# Tuning a nanobody against a bacterial ADP-ribosyl-(dinitrogen reductase) hydrolase

Target hydrolase: MAVYISPAVKKKIEEKHCLTLDEVYEAISGRLAGFLEDIREQHKSDPPTLWFIGSTDFGKLVKIAFIFKDGTMIIRTAYEANHRELAIYKKYA

Starting nanobody, numbered sequentially like the target: QVQLQESGGGLVQAGGSLRLSCTTSGRTDDILQLSWFRQAPGEEREFVGAIQWSSGSTYYADSVKGRFTISRDNAKNTFYLQMNSLKTEDTAVYYCAALVLERRGRSLRARRYWGQGTQVTVSS

All structures and outcomes here are computed rather than measured, and may not reflect real binding.

## Contacts across the three CDRs

Do Y59R and R109L together render the binder less effective at binding the target?

Prediction: Yes, less effective. In the parent, the starting nanobody, Tyr59 lies against target Arg31, Leu32 and Ala33 and hydrogen bonds to the Arg31 backbone. Binder Arg109 forms a salt bridge with target Glu80. The variant cannot be placed reliably, and losing either the ring or the bridge could be responsible.

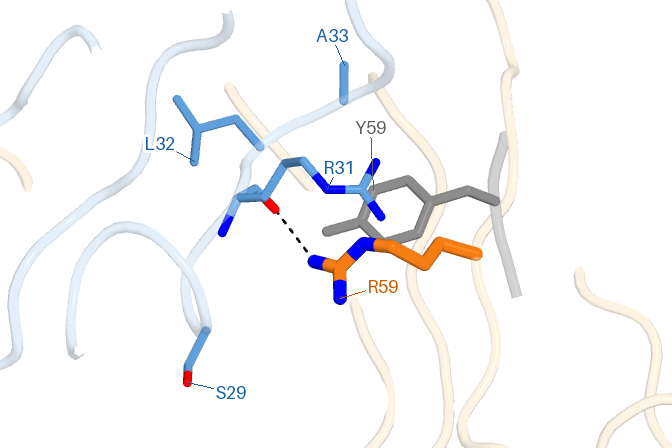
Y59R, with the old side chain gray, the new one orange, and target Ser29, Arg31, Leu32 and Ala33 blue. Here and below, any dashes link polar atoms that lie close in one sampled model; only those that persist from model to model count as bonds in the text.

Is the effect of L32Q with L108I on affinity enhancing, neutral or detrimental?

Prediction: Strongly detrimental. Binder Leu32 touches target Leu61 and Lys90, while binder Leu108 nestles among target Leu61, Asn82, His83 and Leu86. No dependable complex emerges. Added polarity at one position or altered branching at the other may disturb this shared patch.

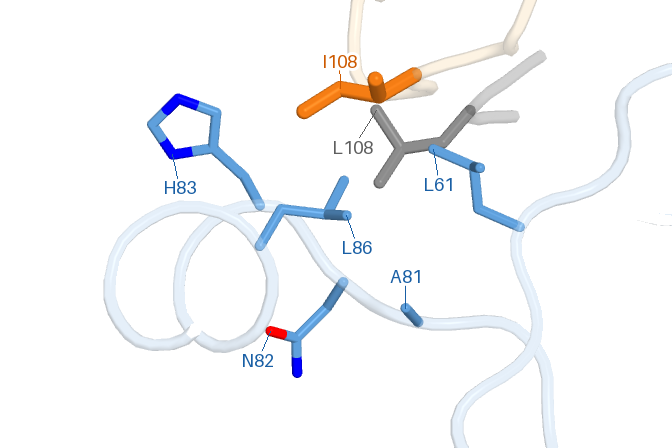
L108I among target Leu61, Ala81, Asn82, His83 and Leu86.

How would you describe the impact of Q33R on binding?

Prediction: Negative, most likely. Gln33 in CDR1 hydrogen bonds to the backbone of target Arg31 and Leu32 and rests against that leucine. Arginine is longer and its side chain cannot accept hydrogen bonds, so it may fit less well in this parent, though its placement is uncertain.

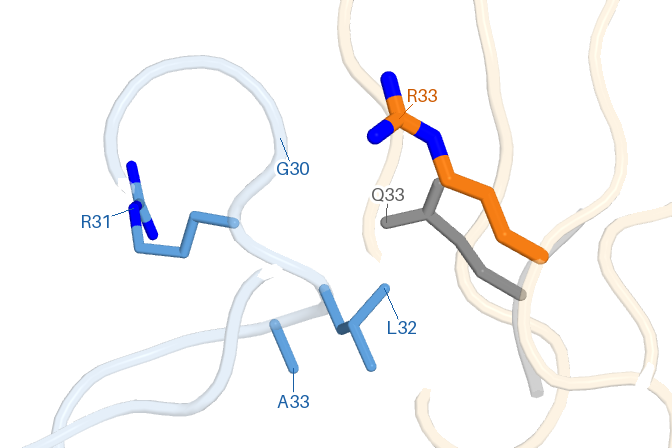
Q33R beside target Gly30, Arg31, Leu32 and Ala33.

Should I prioritize a variant with Q52W, S54Q, Y59E and R109Y?

Prediction: No, deprioritize it; expected binding falls. In the parent, Gln52 touches target Ala33, and both Gln52 and Ser54 hydrogen bond to the backbone of target Lys90. The variant alters both, removes the ring at binder position 59 and gives up the bridge to target Glu80. Its binding mode is unresolved, and no one mutation can be blamed.

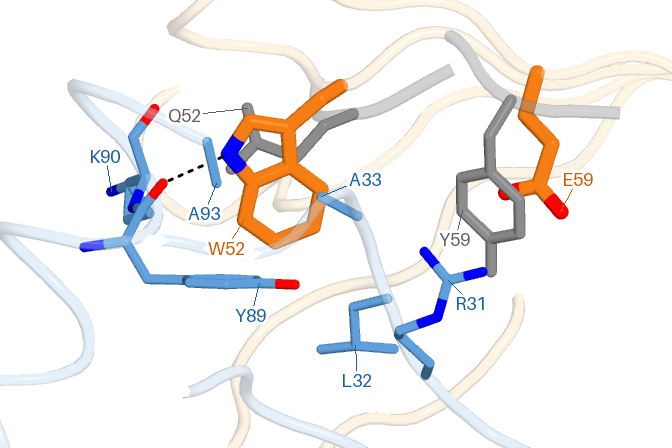
Q52W and Y59E near target Arg31 to Ala33, Tyr89, Lys90 and Ala93.

Can you help me understand how R109D affects recognition of the target?

Prediction: Recognition suffers badly. Binder Arg109 pairs with target Glu80 while lying against the like-charged target Lys60. Aspartate might seem a better neighbour for that lysine, but the model finds no convincing arrangement. The salt bridge probably matters more, and aspartate may also repel Glu80.

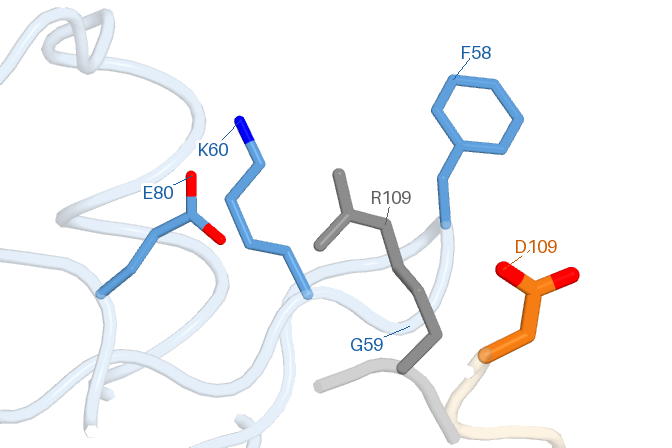
R109D overlaid on the parent's pose, near target Phe58, Gly59, Lys60 and Glu80.

Do Q52F and S55D make the binder less effective?

Prediction: Yes, far less effective, with no trustworthy pose. Phenylalanine cannot make the side-chain hydrogen bond that binder Gln52 offers the target Lys90 backbone. Binder Ser55 only grazes target Lys90 and Ala93, but a carboxylate there could sit poorly near backbone oxygens. This variant does not separate the two effects.

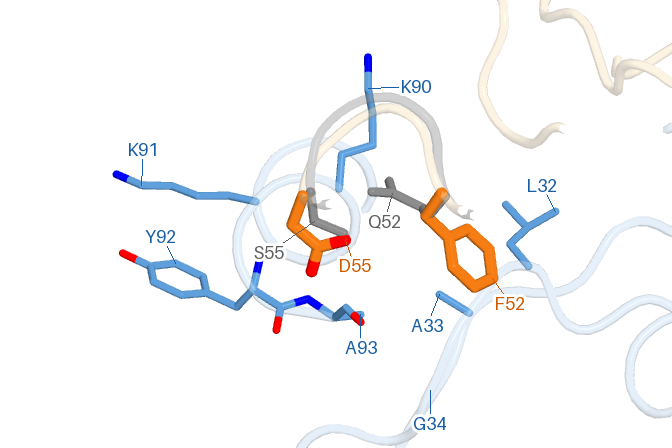
Q52F and S55D overlaid on the parent's pose, near target Leu32 to Gly34 and Lys90 to Ala93.

How would you classify L32R for affinity: enhancing, neutral or detrimental?

Prediction: Strongly detrimental. Binder Leu32 sits against target Leu61 and Lys90, and with arginine the complex becomes uncertain. A likely reason is that a positive charge suits neither a hydrophobic neighbour nor a lysine.

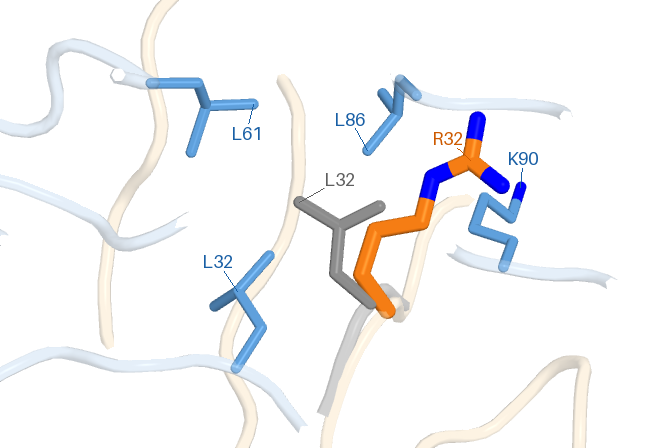
L32R overlaid on the parent's pose, with target Leu32, Leu61, Leu86 and Lys90.

What impact do S54Y, Y59W, L101K and L108W have on binding?

Prediction: Very negative, most likely. Binder Leu101 and Leu108 both contact Leu86 on a target helix. The variant puts a charge and a bulky ring there while enlarging two CDR2 contact residues, and it cannot be positioned with confidence. Crowding or a buried charge is plausible, but neither is isolated.

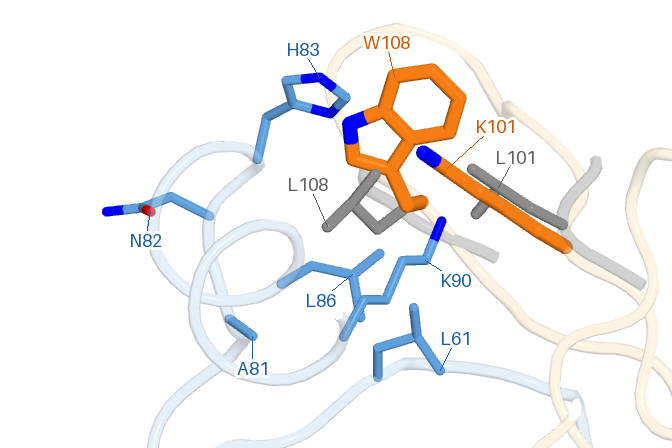
L108W and L101K near target Leu61, Ala81 to His83, Leu86 and Lys90.

Should S57M with L101Y be a priority when choosing binders to make?

Prediction: No; computed binding falls sharply, and the starting design remains the parent. Binder Ser57 hydrogen bonds to the backbone of target Ala93, and methionine lacks its hydroxyl. Tyrosine may also be too large where binder Leu101 meets target Leu86. Without a settled structure, both explanations are tentative.

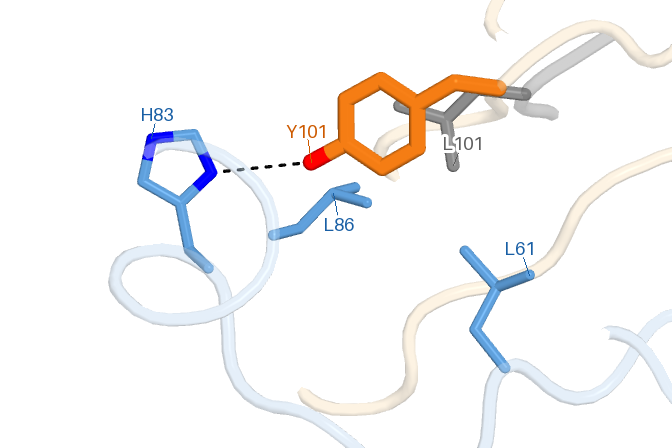
L101Y beside target Leu61, His83 and Leu86.

## Around target Arg31, Leu32 and Ala33

What does Y59F do to how well the binder recognises the target?

Prediction: Recognition improves. Binder Phe59 keeps the ring against target Arg31, Leu32 and Ala33 but loses the hydrogen bond to the Arg31 backbone. Nearby, binder Ser55 gains a hydrogen bond to the backbone of target Ala93. The ring therefore seems more valuable than the hydroxyl. This variant becomes the parent.

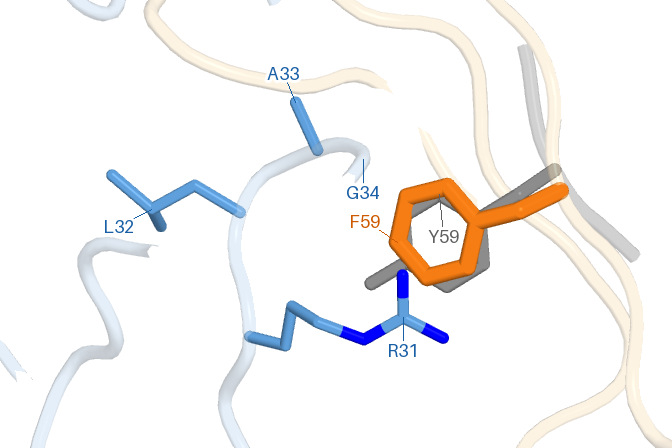
Y59F against target Arg31, Leu32, Ala33 and Gly34.

Does Q33W leave the binder less effective at binding?

Prediction: Yes, much less effective. The parent's Gln33 still hydrogen bonds to the backbone of target Arg31 and Leu32, whereas the variant has no clear docking geometry. A rigid indole probably cannot approach that backbone as a slender polar side chain can.

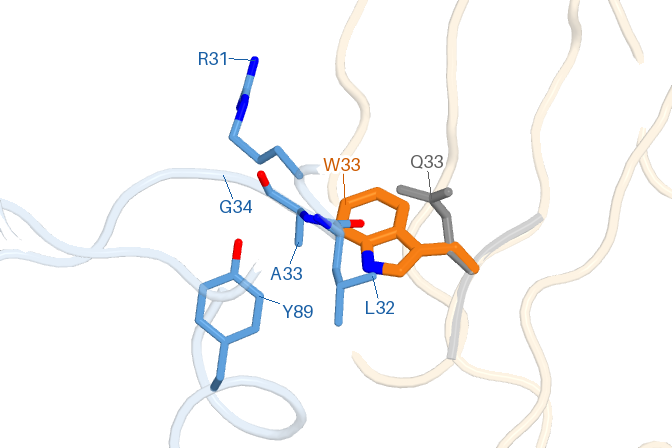
Q33W overlaid on the parent's pose, near target Arg31 to Gly34 and Tyr89.

Are L99I and E102V together enhancing, neutral or detrimental for affinity?

Prediction: Enhancing. Binder Leu99 touches target Leu32 and Ser55, while Ile99 keeps only the leucine. Binder residue 102 has no lasting contact before or after. Elsewhere, binder Leu32 now reaches target Leu32, and binder Ser54 recovers its hydrogen bond to the target Lys90 backbone. The mutated residues' own contacts do not explain the gain. Both mutations are carried forward.

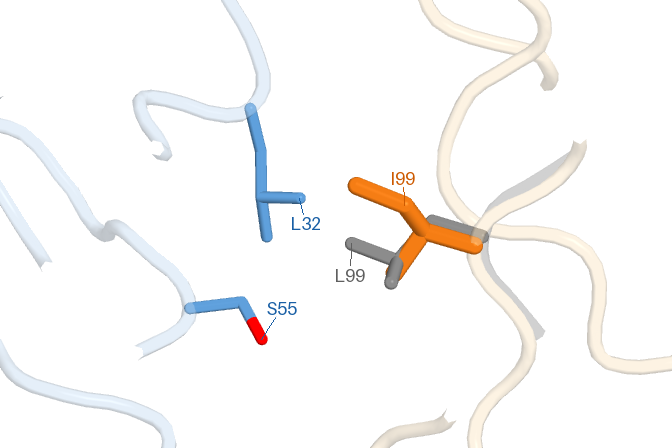
L99I beside target Leu32 and Ser55.

## CDR3 near target Gly59 and Glu80, with the neighbouring loops

How would you describe the impact of S107G with R109L?

Prediction: Negative for binding, most likely. Binder residue 107 only brushes target Glu80 as either serine or glycine. Binder Leu109 settles against target Gly59, giving up arginine's contact with target Lys60 and its bridge to Glu80. Relief from the like charge apparently does not repay that loss, although glycine's flexibility may also contribute.

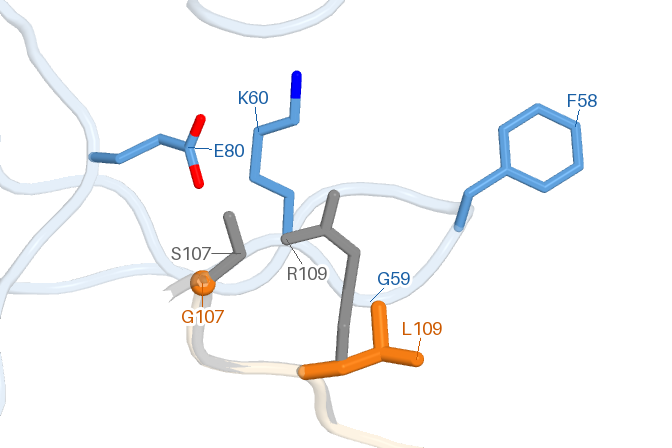
R109L and S107G near target Phe58, Gly59, Lys60 and Glu80.

Should I prioritize the combination of Q33F, F59Y, I99L and R103D?

Prediction: No; expected binding drops steeply, and the pose is unreliable. Binder Phe33 has no polar group for the backbone of target Arg31 and Leu32, echoing Q33W. F59Y and I99L reverse mutations from improved variants, while binder Arg103 has no stable contact to lose. Position 33 is a reasonable suspect, though not a proven one.

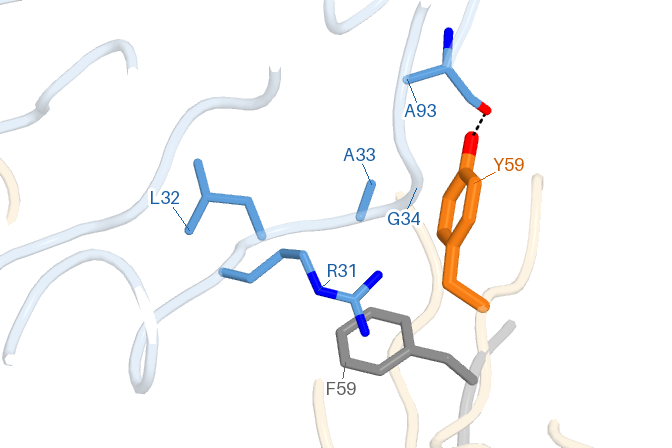
F59Y near target Arg31 to Gly34 and Ala93.

Could you explain how L32I, S55D, F59S and R109K affect recognition?

Prediction: Recognition suffers greatly, and no credible complex forms in the model. Serine removes the binder ring that covers target Arg31 to Ala33. Isoleucine reshapes the side chain facing target Leu32, Leu61 and Lys90, lysine shortens the reach toward target Glu80, and aspartate again adds charge near target Ala93. Any of these could contribute.

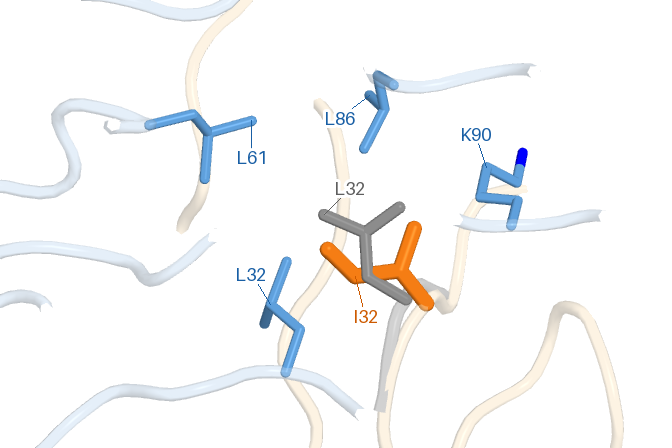
L32I overlaid on the parent's pose, with target Leu32, Leu61, Leu86 and Lys90.

## CDR2 and the target's C-terminal end

Do S55D, F59Y, R103N and A110V render the binder less effective?

Prediction: Yes, far less effective. Binder Val110 keeps alanine's backbone hydrogen bond with target Gly59 and its contact with target Leu61, and adds packing against Gly59. Binder residue 103 still has no steady partner.

The larger changes are in CDR2, where Tyr59 loses steady contact with the target, Asp55 only skims target Ala93, and Ser57 loses its bond to the Ala93 backbone. Binder Ser54 shifts its hydrogen bond from target Lys90 to Ala93, and binder Trp53 meets Lys90. Since Tyr59 fits in the starting design, Asp55 may be displacing the loop, but it is never tested alone.

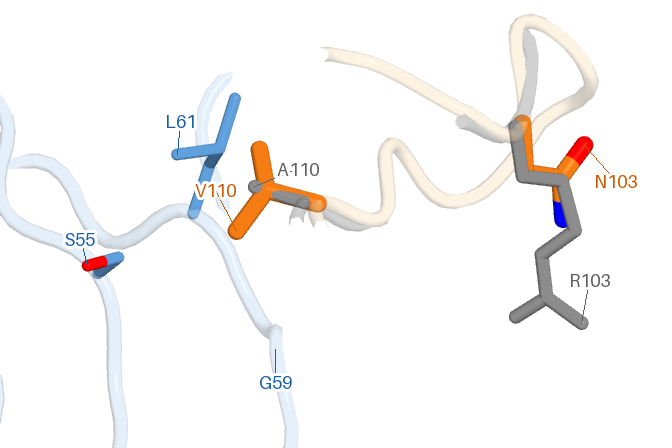
A110V and R103N with target Ser55, Gly59 and Leu61.

How would you classify Q33R, Q52F, F59W and R103D together: enhancing, neutral or detrimental for affinity?

Prediction: Enhancing. The parent's Gln52 touches only target Ala33, whereas Phe52 spans target Leu32, Ala33, Tyr89, Lys90 and Ala93. Binder Trp59 keeps the contacts of Phe59. Binder Arg33 still lies against target Leu32 and bonds to the Arg31 backbone, but loses the bond to Leu32. Binder Asp103, like the arginine before it, makes no persistent contact. Elsewhere, binder Ser54 gains packing against target Lys90, and binder Leu101 leaves target Leu86.

Phe52 filling a largely hydrophobic site is an attractive explanation, but no variant isolates it. Q33R, Q52F and Trp59 each appear in earlier, poorer variants, so context seems to matter. All four mutations are kept.

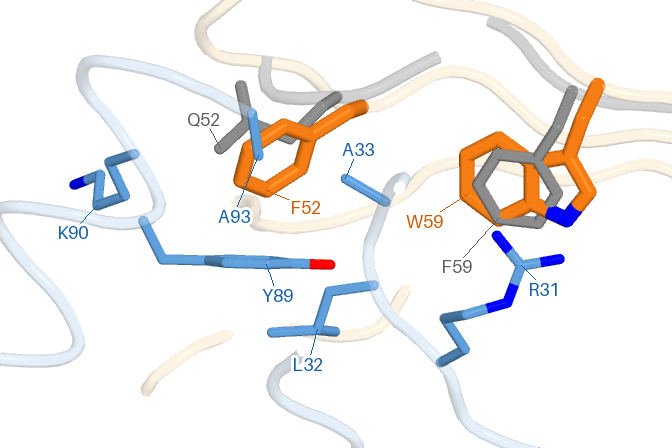
Q52F and F59W against target Arg31 to Ala33, Tyr89, Lys90 and Ala93.

## The interface as a whole

This last variant is the best overall, with a confidently modelled interface and far better predicted binding than the start. It carries Q33R, Q52F, Y59W, L99I, E102V and R103D.

Final nanobody: QVQLQESGGGLVQAGGSLRLSCTTSGRTDDILRLSWFRQAPGEEREFVGAIFWSSGSTWYADSVKGRFTISRDNAKNTFYLQMNSLKTEDTAVYYCAAIVLVDRGRSLRARRYWGQGTQVTVSS

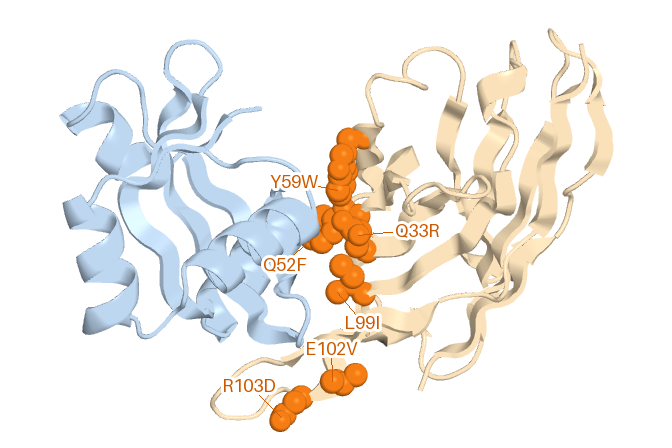
The final complex, with the target pale blue, the binder pale orange and side chains that differ from the start as orange spheres.

The predictions favor hydrophobic cover around target Leu32 and Ala33, from phenylalanine or tryptophan at binder position 59, together with Phe52 and Ile99 in the combinations tested. They favor keeping binder Leu32 and Leu108 against target Leu61, and binder Arg109 paired with target Glu80.

The target's exposed backbone appears to want polar partners. A flexible hydrogen bond donor at binder position 33 serves target Arg31, and the small binder serines at 54, 55 and 57 serve target Lys90 and Ala93. In CDR3, the backbone of Ala110 bonds to target Gly59, and those of Arg104 and Gly105 bond to target His83.

The clearest things to avoid in the binder, according to the predictions, are arginine at 32, tryptophan at 33 and aspartate at 109. Aspartate at 55, a nonaromatic residue at 59 and replacements for Leu108 also look unfavorable, though that evidence comes only from combined mutations.